Client: The target is the EutP/PduV family microcompartment system protein from Enterococcaceae.

Target sequence: MKRVILIGETGSGKTTLMQLLNEWEIKYHKTQQVYFTDNVIDTPGEFLENRFYYNALVSSAVGADCIALVQSITNRQNYFPPCFSSRFTKPMIGIITKTDLNYDQADLDLAEKRLRLAGAKKVFSLSTVNQEGVSALKNFLLTKDF

Starting minibinder: PTEDERRAAELRRLLEKARRLREEPGDPGVDYVEELSKDPRFSHLRVVAEAVREHIRKHPKKKKKMIRWLMSVLIERIKYLLEEIAKRQ

The two are predicted to dock like this:
Amino acid sequence: MKRVILIGETGSGKTTLMQLLNEWEIKYHKTQQVYFTDNVIDTPGEFLENRFYYNALVSSAVGADCIALVQSITNRQNYFPPCFSSRFTKPMIGIITKTDLNYDQADLDLAEKRLRLAGAKKVFSLSTVNQEGVSALKNFLLTKDF
Amino acid sequence: PTEDERRAAELRRLLEKARRLREEPGDPGVDYVEELSKDPRFSHLRVVAEAVREHIRKHPKKKKKMIRWLMSVLIERIKYLLEEIAKRQ
């Protein structure tokens, strides 16, 4: 199972997503040793929002298998510059959250475009409220393959 | 025991301590990362520990949350190192 660090602004839903995935991981691996759990960690949103912390943000990801950029579908700000992935040594995915809320296709297209420009090679759209799209992310996380 | 077995045993002791420090987050957790950062396997974590101290200074109410996060970052590095040893086996 992949170790993943979630990077996203305050309010992107990454803490809720982390809790959901870590709880699922425990249930899925109930016959496994405990120390292979806790494979998903979030980051402080302030570390993305303040460039003072960028070196710490990059260094914190060294132990991960994958970096996930998390963006709420309702968010108007973009903190992910083009080619953001070049700062990291690990592959990157995008996760669009809160898709249970009202949005139009233009909102989804913009969120996906921003994540792909930042370097995400796969983009998942999901809601932690109704769990739509979560199974696709879980299946991706189950192996070390990208 | 082989050298890899000794290294793995050492890393498992570090992991157990990091997990305990995450359960009781406080200054000893930050001190632990700073001490470990003198070891080249963990030297990149020095800047992370410094950022955590600065963020706690500005936002003292977030101290426990930030230290739990720091321990999680350390734990991920230790797990990575254990996996690298296992690949050589």

Consultant: No experiments stand behind these structures or binding outcomes; both are predictions.

Client: Does W69M render the starting binder less effective at binding the target?

Consultant: Yes, far less effective, by prediction. On binder helix 4, W69 rests against target T43, P44, F47 and S60 and hydrogen bonds to the D42 backbone. Methionine keeps T43 and F47 and reaches Y53, but loses the rest. The whole binder shifts, and several helix 3 contacts change. A flexible chain may be unable to seat the helix as a broad ring does. The starting design remains the incumbent.

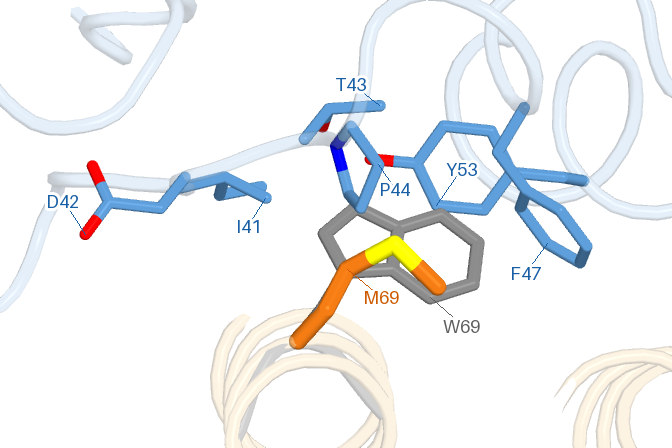
W69M near target T43, P44, F47 and Y53, with the old binder laid onto the new pose, the old side chain gray, the new one orange and target residues blue. The close-ups each come from a single predicted structure, whose polar contacts are dashed; a bond that most other predictions lack is treated as absent in the text.

Client: Give me a call on W69F: keep, cut, or indifferent?

Consultant: Keep; predicted binding improves. Phenylalanine holds on to target T43, P44 and F47 and adds I41, while giving up S60 and the bond to D42. Elsewhere, binder R19 gains a salt bridge with target D38. Taken with the methionine result, this suggests that the hydrophobic patch favors an aromatic ring and can do without the hydrogen bond. This candidate becomes the incumbent, so F69 carries forward.

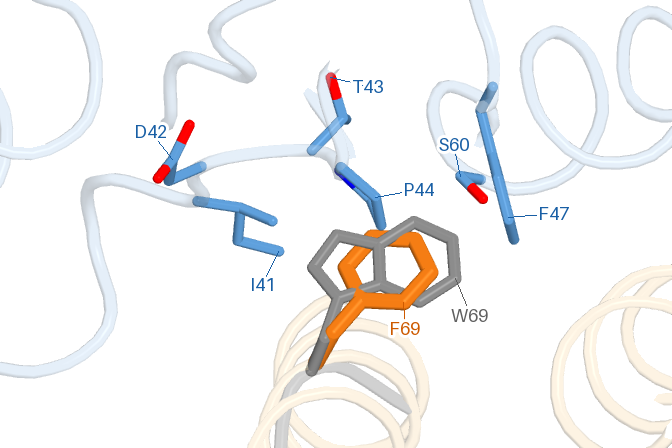
W69F with target I41, D42, T43, P44, F47 and S60.

Client: Would the Y80K candidate bind the target more weakly than the incumbent, or more strongly?

Consultant: Probably neither; the predictions are roughly equal. Binder Y80, on helix 4, only grazes target R3 and G63. Lysine forms a salt bridge with target D65, but binder K79 now sits near the similarly charged target R3, and binder E76 loses a hydrogen bond. These effects may cancel, and Y80 stays.

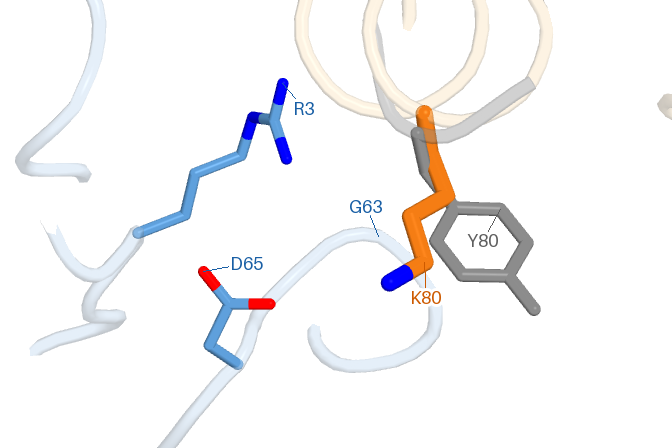
Y80K beside target R3, G63 and D65.

Client: Would A51W leave the binder binding any differently from the incumbent?

Consultant: Yes, it is predicted to bind more weakly. Binder A51, on helix 3, nestles against target F47 and Y53. Tryptophan also reaches P44, E46 and A56, but its binder neighbors V47, V48 and E54 lose their contacts with target N55, A56 and F52, respectively. The bulky ring probably props the helix away from the surface, so the mutation is dropped.

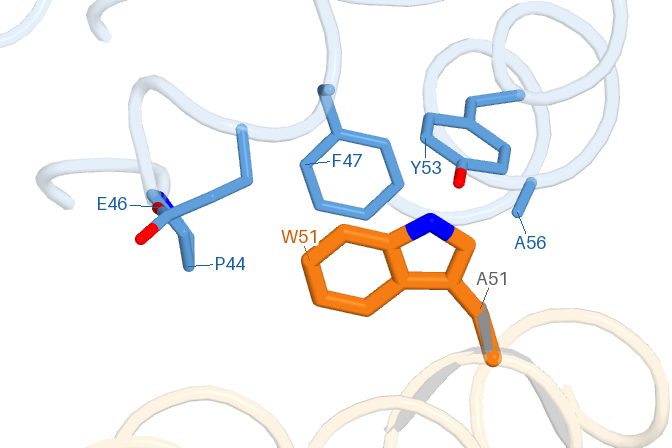
A51W among target P44, E46, F47, Y53 and A56.

Client: Does V48R make the binder less effective?

Consultant: Yes, predicted binding is far worse. Binder V48, on helix 3, lies against A56 and S59 on a target helix. With arginine, no reliable bound arrangement emerges, so there are no new contacts to interpret. A long, charged side chain is plausibly hard to accommodate where two helices meet closely. V48 stays.

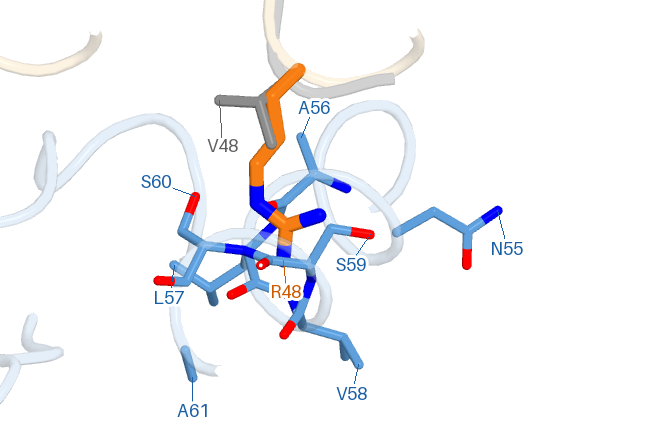
V48R laid onto the earlier design's pose, with target residues N55 through A61.

Client: What is your call on V52F: keep, cut, or indifferent?

Consultant: Cut; computed binding worsens sharply. Binder V52, also on helix 3, only brushes target F47, and the phenylalanine candidate cannot be placed on the target with confidence. The ring may crowd the interface or disturb the binder's own packing. A light contact does not necessarily mean there is room to fill.

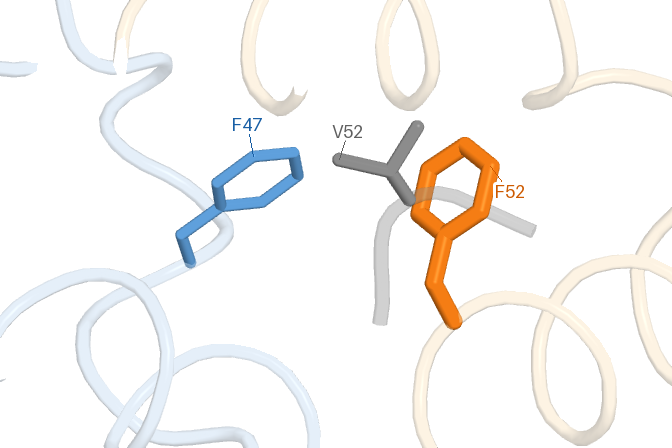
V52F next to target F47.

Client: Would the E83K candidate bind more weakly than the incumbent, or more strongly?

Consultant: More weakly, the prediction says. Binder E83, toward the end of helix 4, makes salt bridges with target R3 and K144, although it also lies near the acidic D65. Lysine forfeits both bridges and puts a positive charge beside R3. Binder E76 picks up a bridge with R3, apparently too little to compensate. E83 stays.

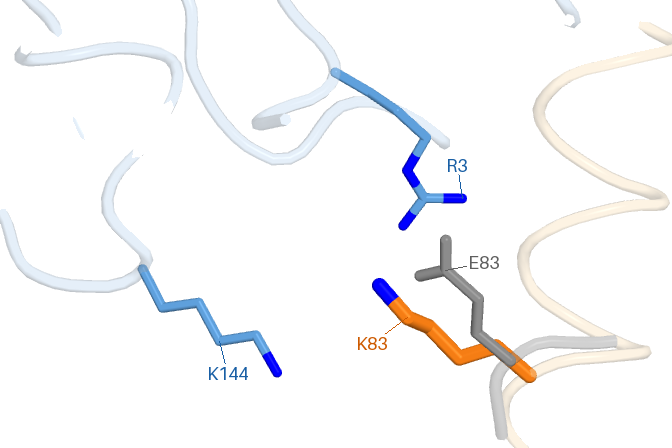
E83K with target R3 and K144.

Client: Would V48Y change binding relative to the incumbent?

Consultant: Yes, it is expected to be far weaker. Valine's fit against target A56 and S59 gives way to a complex too uncertain to read. Tyrosine is uncharged, so charge alone cannot explain both this and the arginine result. Excess bulk is a likelier common cause, and the incumbent stands.

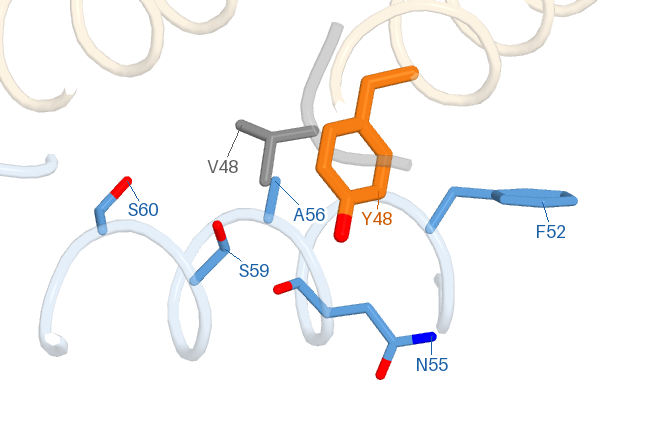
V48Y near target F52, N55, A56, S59 and S60.

Client: Does H44F render the binder less effective?

Consultant: No; it is predicted to be about equally effective. Binder H44, on helix 3, leans on target V62, and phenylalanine touches both V62 and S59. Meanwhile, binder V48 loses target A56 and binder E76 loses target A64, while other contacts form along helix 4. The position seems to accept either ring, and H44 is retained.

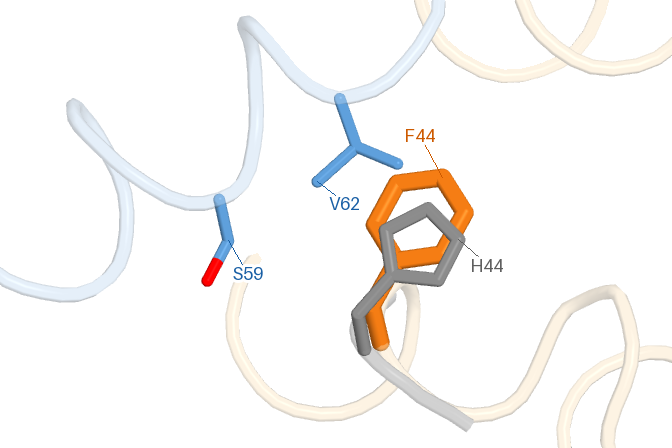
H44F beside target S59 and V62.

Client: Keep, cut, or indifferent on V48A?

Consultant: Cut; modelled binding falls a long way. Where valine sits snugly on target A56 and S59, alanine scarcely reaches them or S60. Binder H44 and V47 gain contacts with S59, but binder E54 loses target F52. Shrinking this side chain is costly, just as enlarging it is, which suggests that valine fills a space of closely matched size.

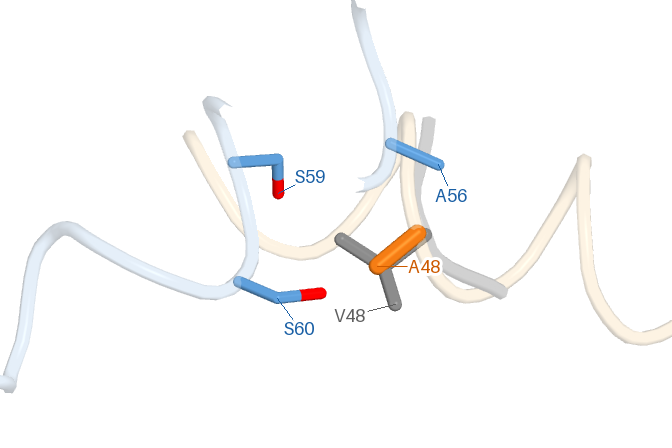
V48A with target A56, S59 and S60.

Client: Would the V48Q candidate be weaker than the incumbent, or stronger?

Consultant: Much weaker, according to the prediction. No dependable pose shows what replaces valine's contacts with target A56 and S59. Glutamine is longer and polar, and burying its amide without hydrogen bond partners would be costly. Together, these mutations point to a need for a compact hydrophobic residue, so V48 remains.

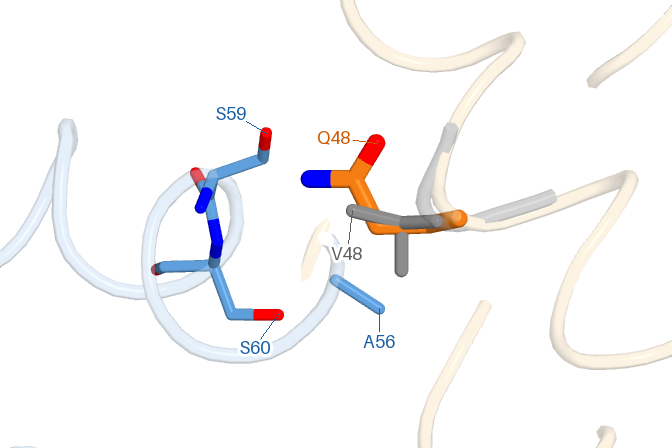
V48Q facing target A56, S59 and S60.

Client: Would E76K leave the binder binding any differently?

Consultant: Yes, more weakly in the prediction. Binder E76, on helix 4, lies against target I41, G63 and A64 and hydrogen bonds to the A64 backbone. Lysine keeps that packing and bonds instead to the backbone of target V4 and N39, while binder K79 loses its own bond to N39. The contacts do not clearly explain the decline, though a positive charge near target R3 may be unwelcome. The mutation is dropped.

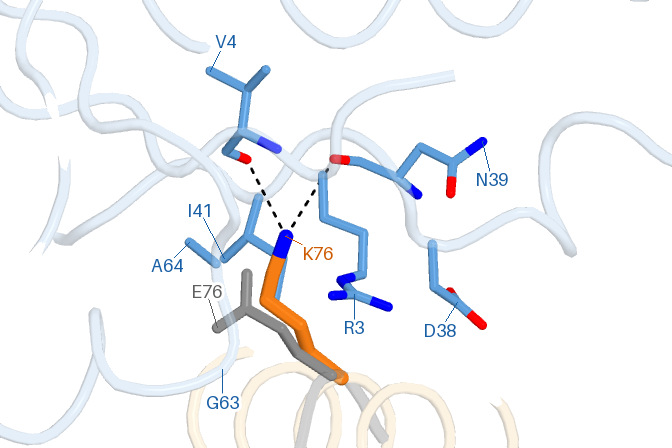
E76K among target R3, V4, N39, I41, G63 and A64.

Client: Does K62S make the binder less effective?

Consultant: No; computed binding is about the same. K62, in a binder loop, forms a salt bridge with target E46, whereas serine finds no lasting partner on the target. The bridge may be worth little because water competes for both charges. The incumbent keeps K62.

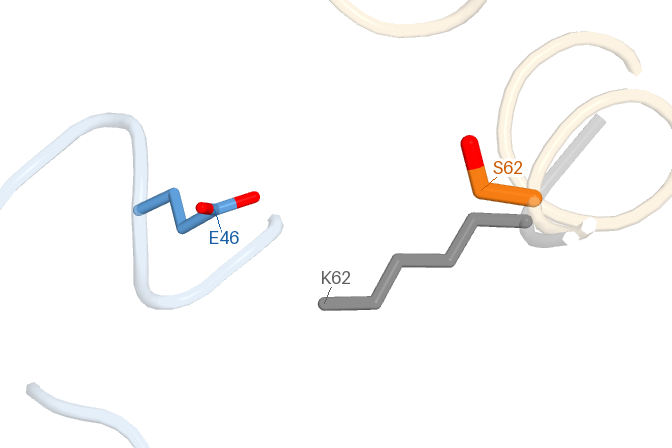
K62S near target E46.

Client: Give me a call on E83D: keep, cut, or indifferent?

Consultant: Indifferent; predicted binding is flat. The shorter aspartate preserves the salt bridges to target R3 and K144 and avoids the close approach to D65, while binder E76 loses its bond to target A64. Set beside E83K, this suggests that negative charge matters more here than length. E83 stays.

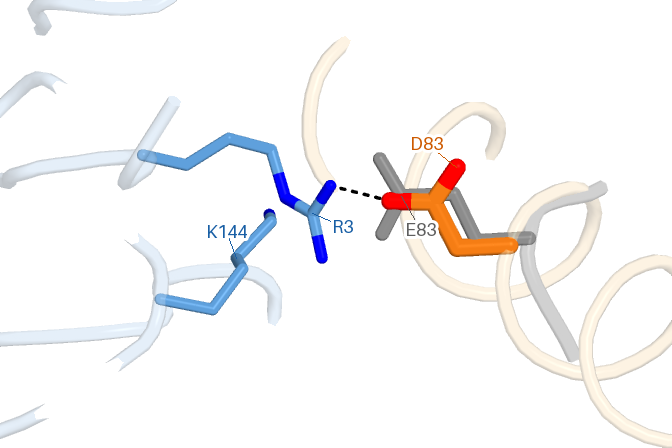
E83D with target R3 and K144.

Client: Would the K79H candidate bind more weakly than the incumbent, or more strongly?

Consultant: Probably neither; they are modelled as roughly equal. Binder K79, on helix 4, hydrogen bonds to target N39 and the T37 backbone. Histidine simply rests against T37. Those bonds to the target loop appear dispensable, but with nothing gained, K79 remains.

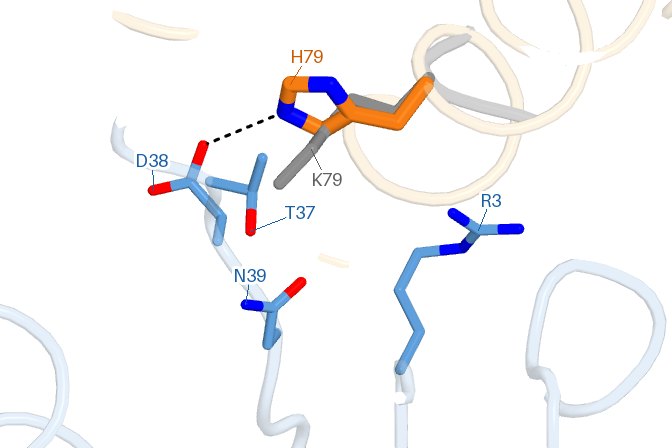
K79H beside target R3, T37, D38 and N39.

Client: Would E76M make any difference against the incumbent?

Consultant: Yes, it is predicted to bind more strongly. Methionine gives up glutamate's hydrogen bond to target A64, keeps the packing on I41, G63 and A64, and extends it to R3, N39 and V40. Binder K79 also settles against target D38, and binder Y80 against target R3 and G63. Since methionine outdoes glutamate and lysine falls behind it, this site seems to prefer a long, uncharged side chain. The candidate becomes the incumbent, carrying W69F/E76M.

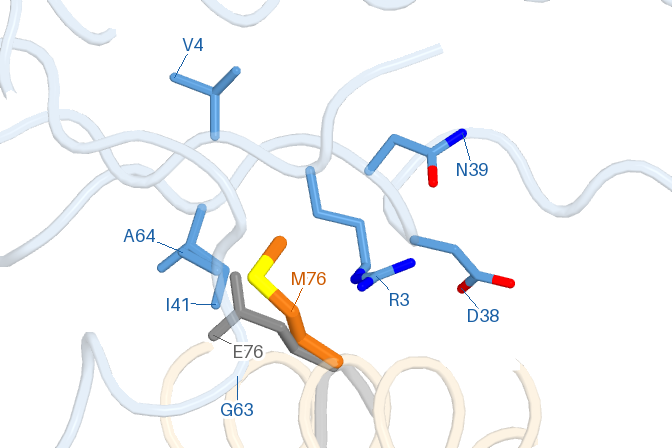
E76M among target R3, N39, I41, G63 and A64.

Client: Does A51G render the binder less effective?

Consultant: No; it is expected to be about as effective. Without alanine's methyl group, the position makes only glancing contact with target F47, Y53 and A56. Binder H55 loses its hydrogen bond to Y53, but binder E54 now touches that ring and binder V48 reaches target S60, which may compensate. Given the tryptophan result, staying small seems to be what counts. A51 is retained.

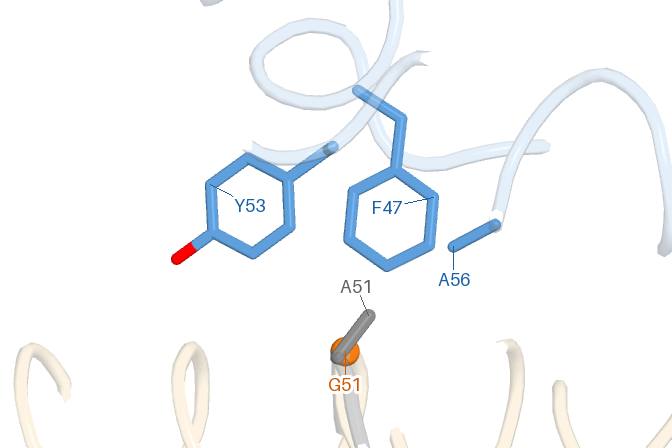
A51G with target F47, Y53 and A56.

Client: Which design comes out best overall?

Consultant: The W69F/E76M design, which is predicted to bind far better than the start and has a confidently modelled interface.

Its sequence is: PTEDERRAAELRRLLEKARRLREEPGDPGVDYVEELSKDPRFSHLRVVAEAVREHIRKHPKKKKKMIRFLMSVLIMRIKYLLEEIAKRQ

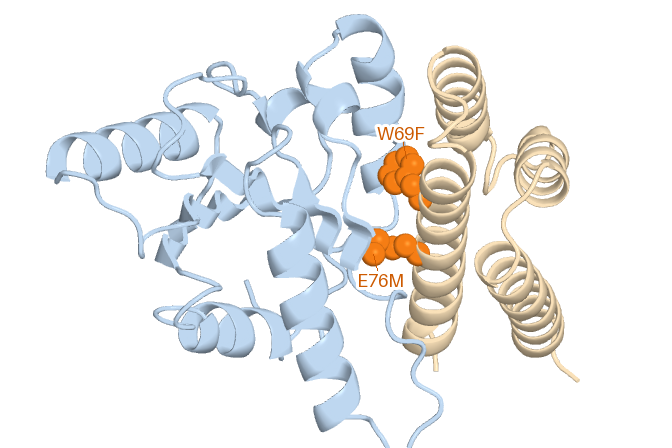
The whole final complex, with the target pale blue, the binder pale orange and the W69F/E76M side chains as orange spheres.

Client: What does this target want from a binder?

Consultant: The predictions favor well-fitted nonpolar side chains on binder helices 3 and 4. Position 69 does best with an aromatic ring against target I41, T43, P44 and F47, with phenylalanine ahead of tryptophan. Position 76 favors methionine, lying across target I41, G63 and A64. On helix 3, they favor valine at 48 against target A56 and S59, a small residue at 51 against target F47 and Y53, and valine over phenylalanine at 52.

The charge pairing that most clearly matters is an acid of either length at binder position 83, facing target R3 and K144. Binder positions 44, 62, 79 and 80 each tolerate the one replacement tried, even when a salt bridge or hydrogen bond comes or goes. The predictions argue against bulky rings at 51 or 52, a larger, smaller or polar residue at 48, methionine at 69, and lysine at 76 or 83.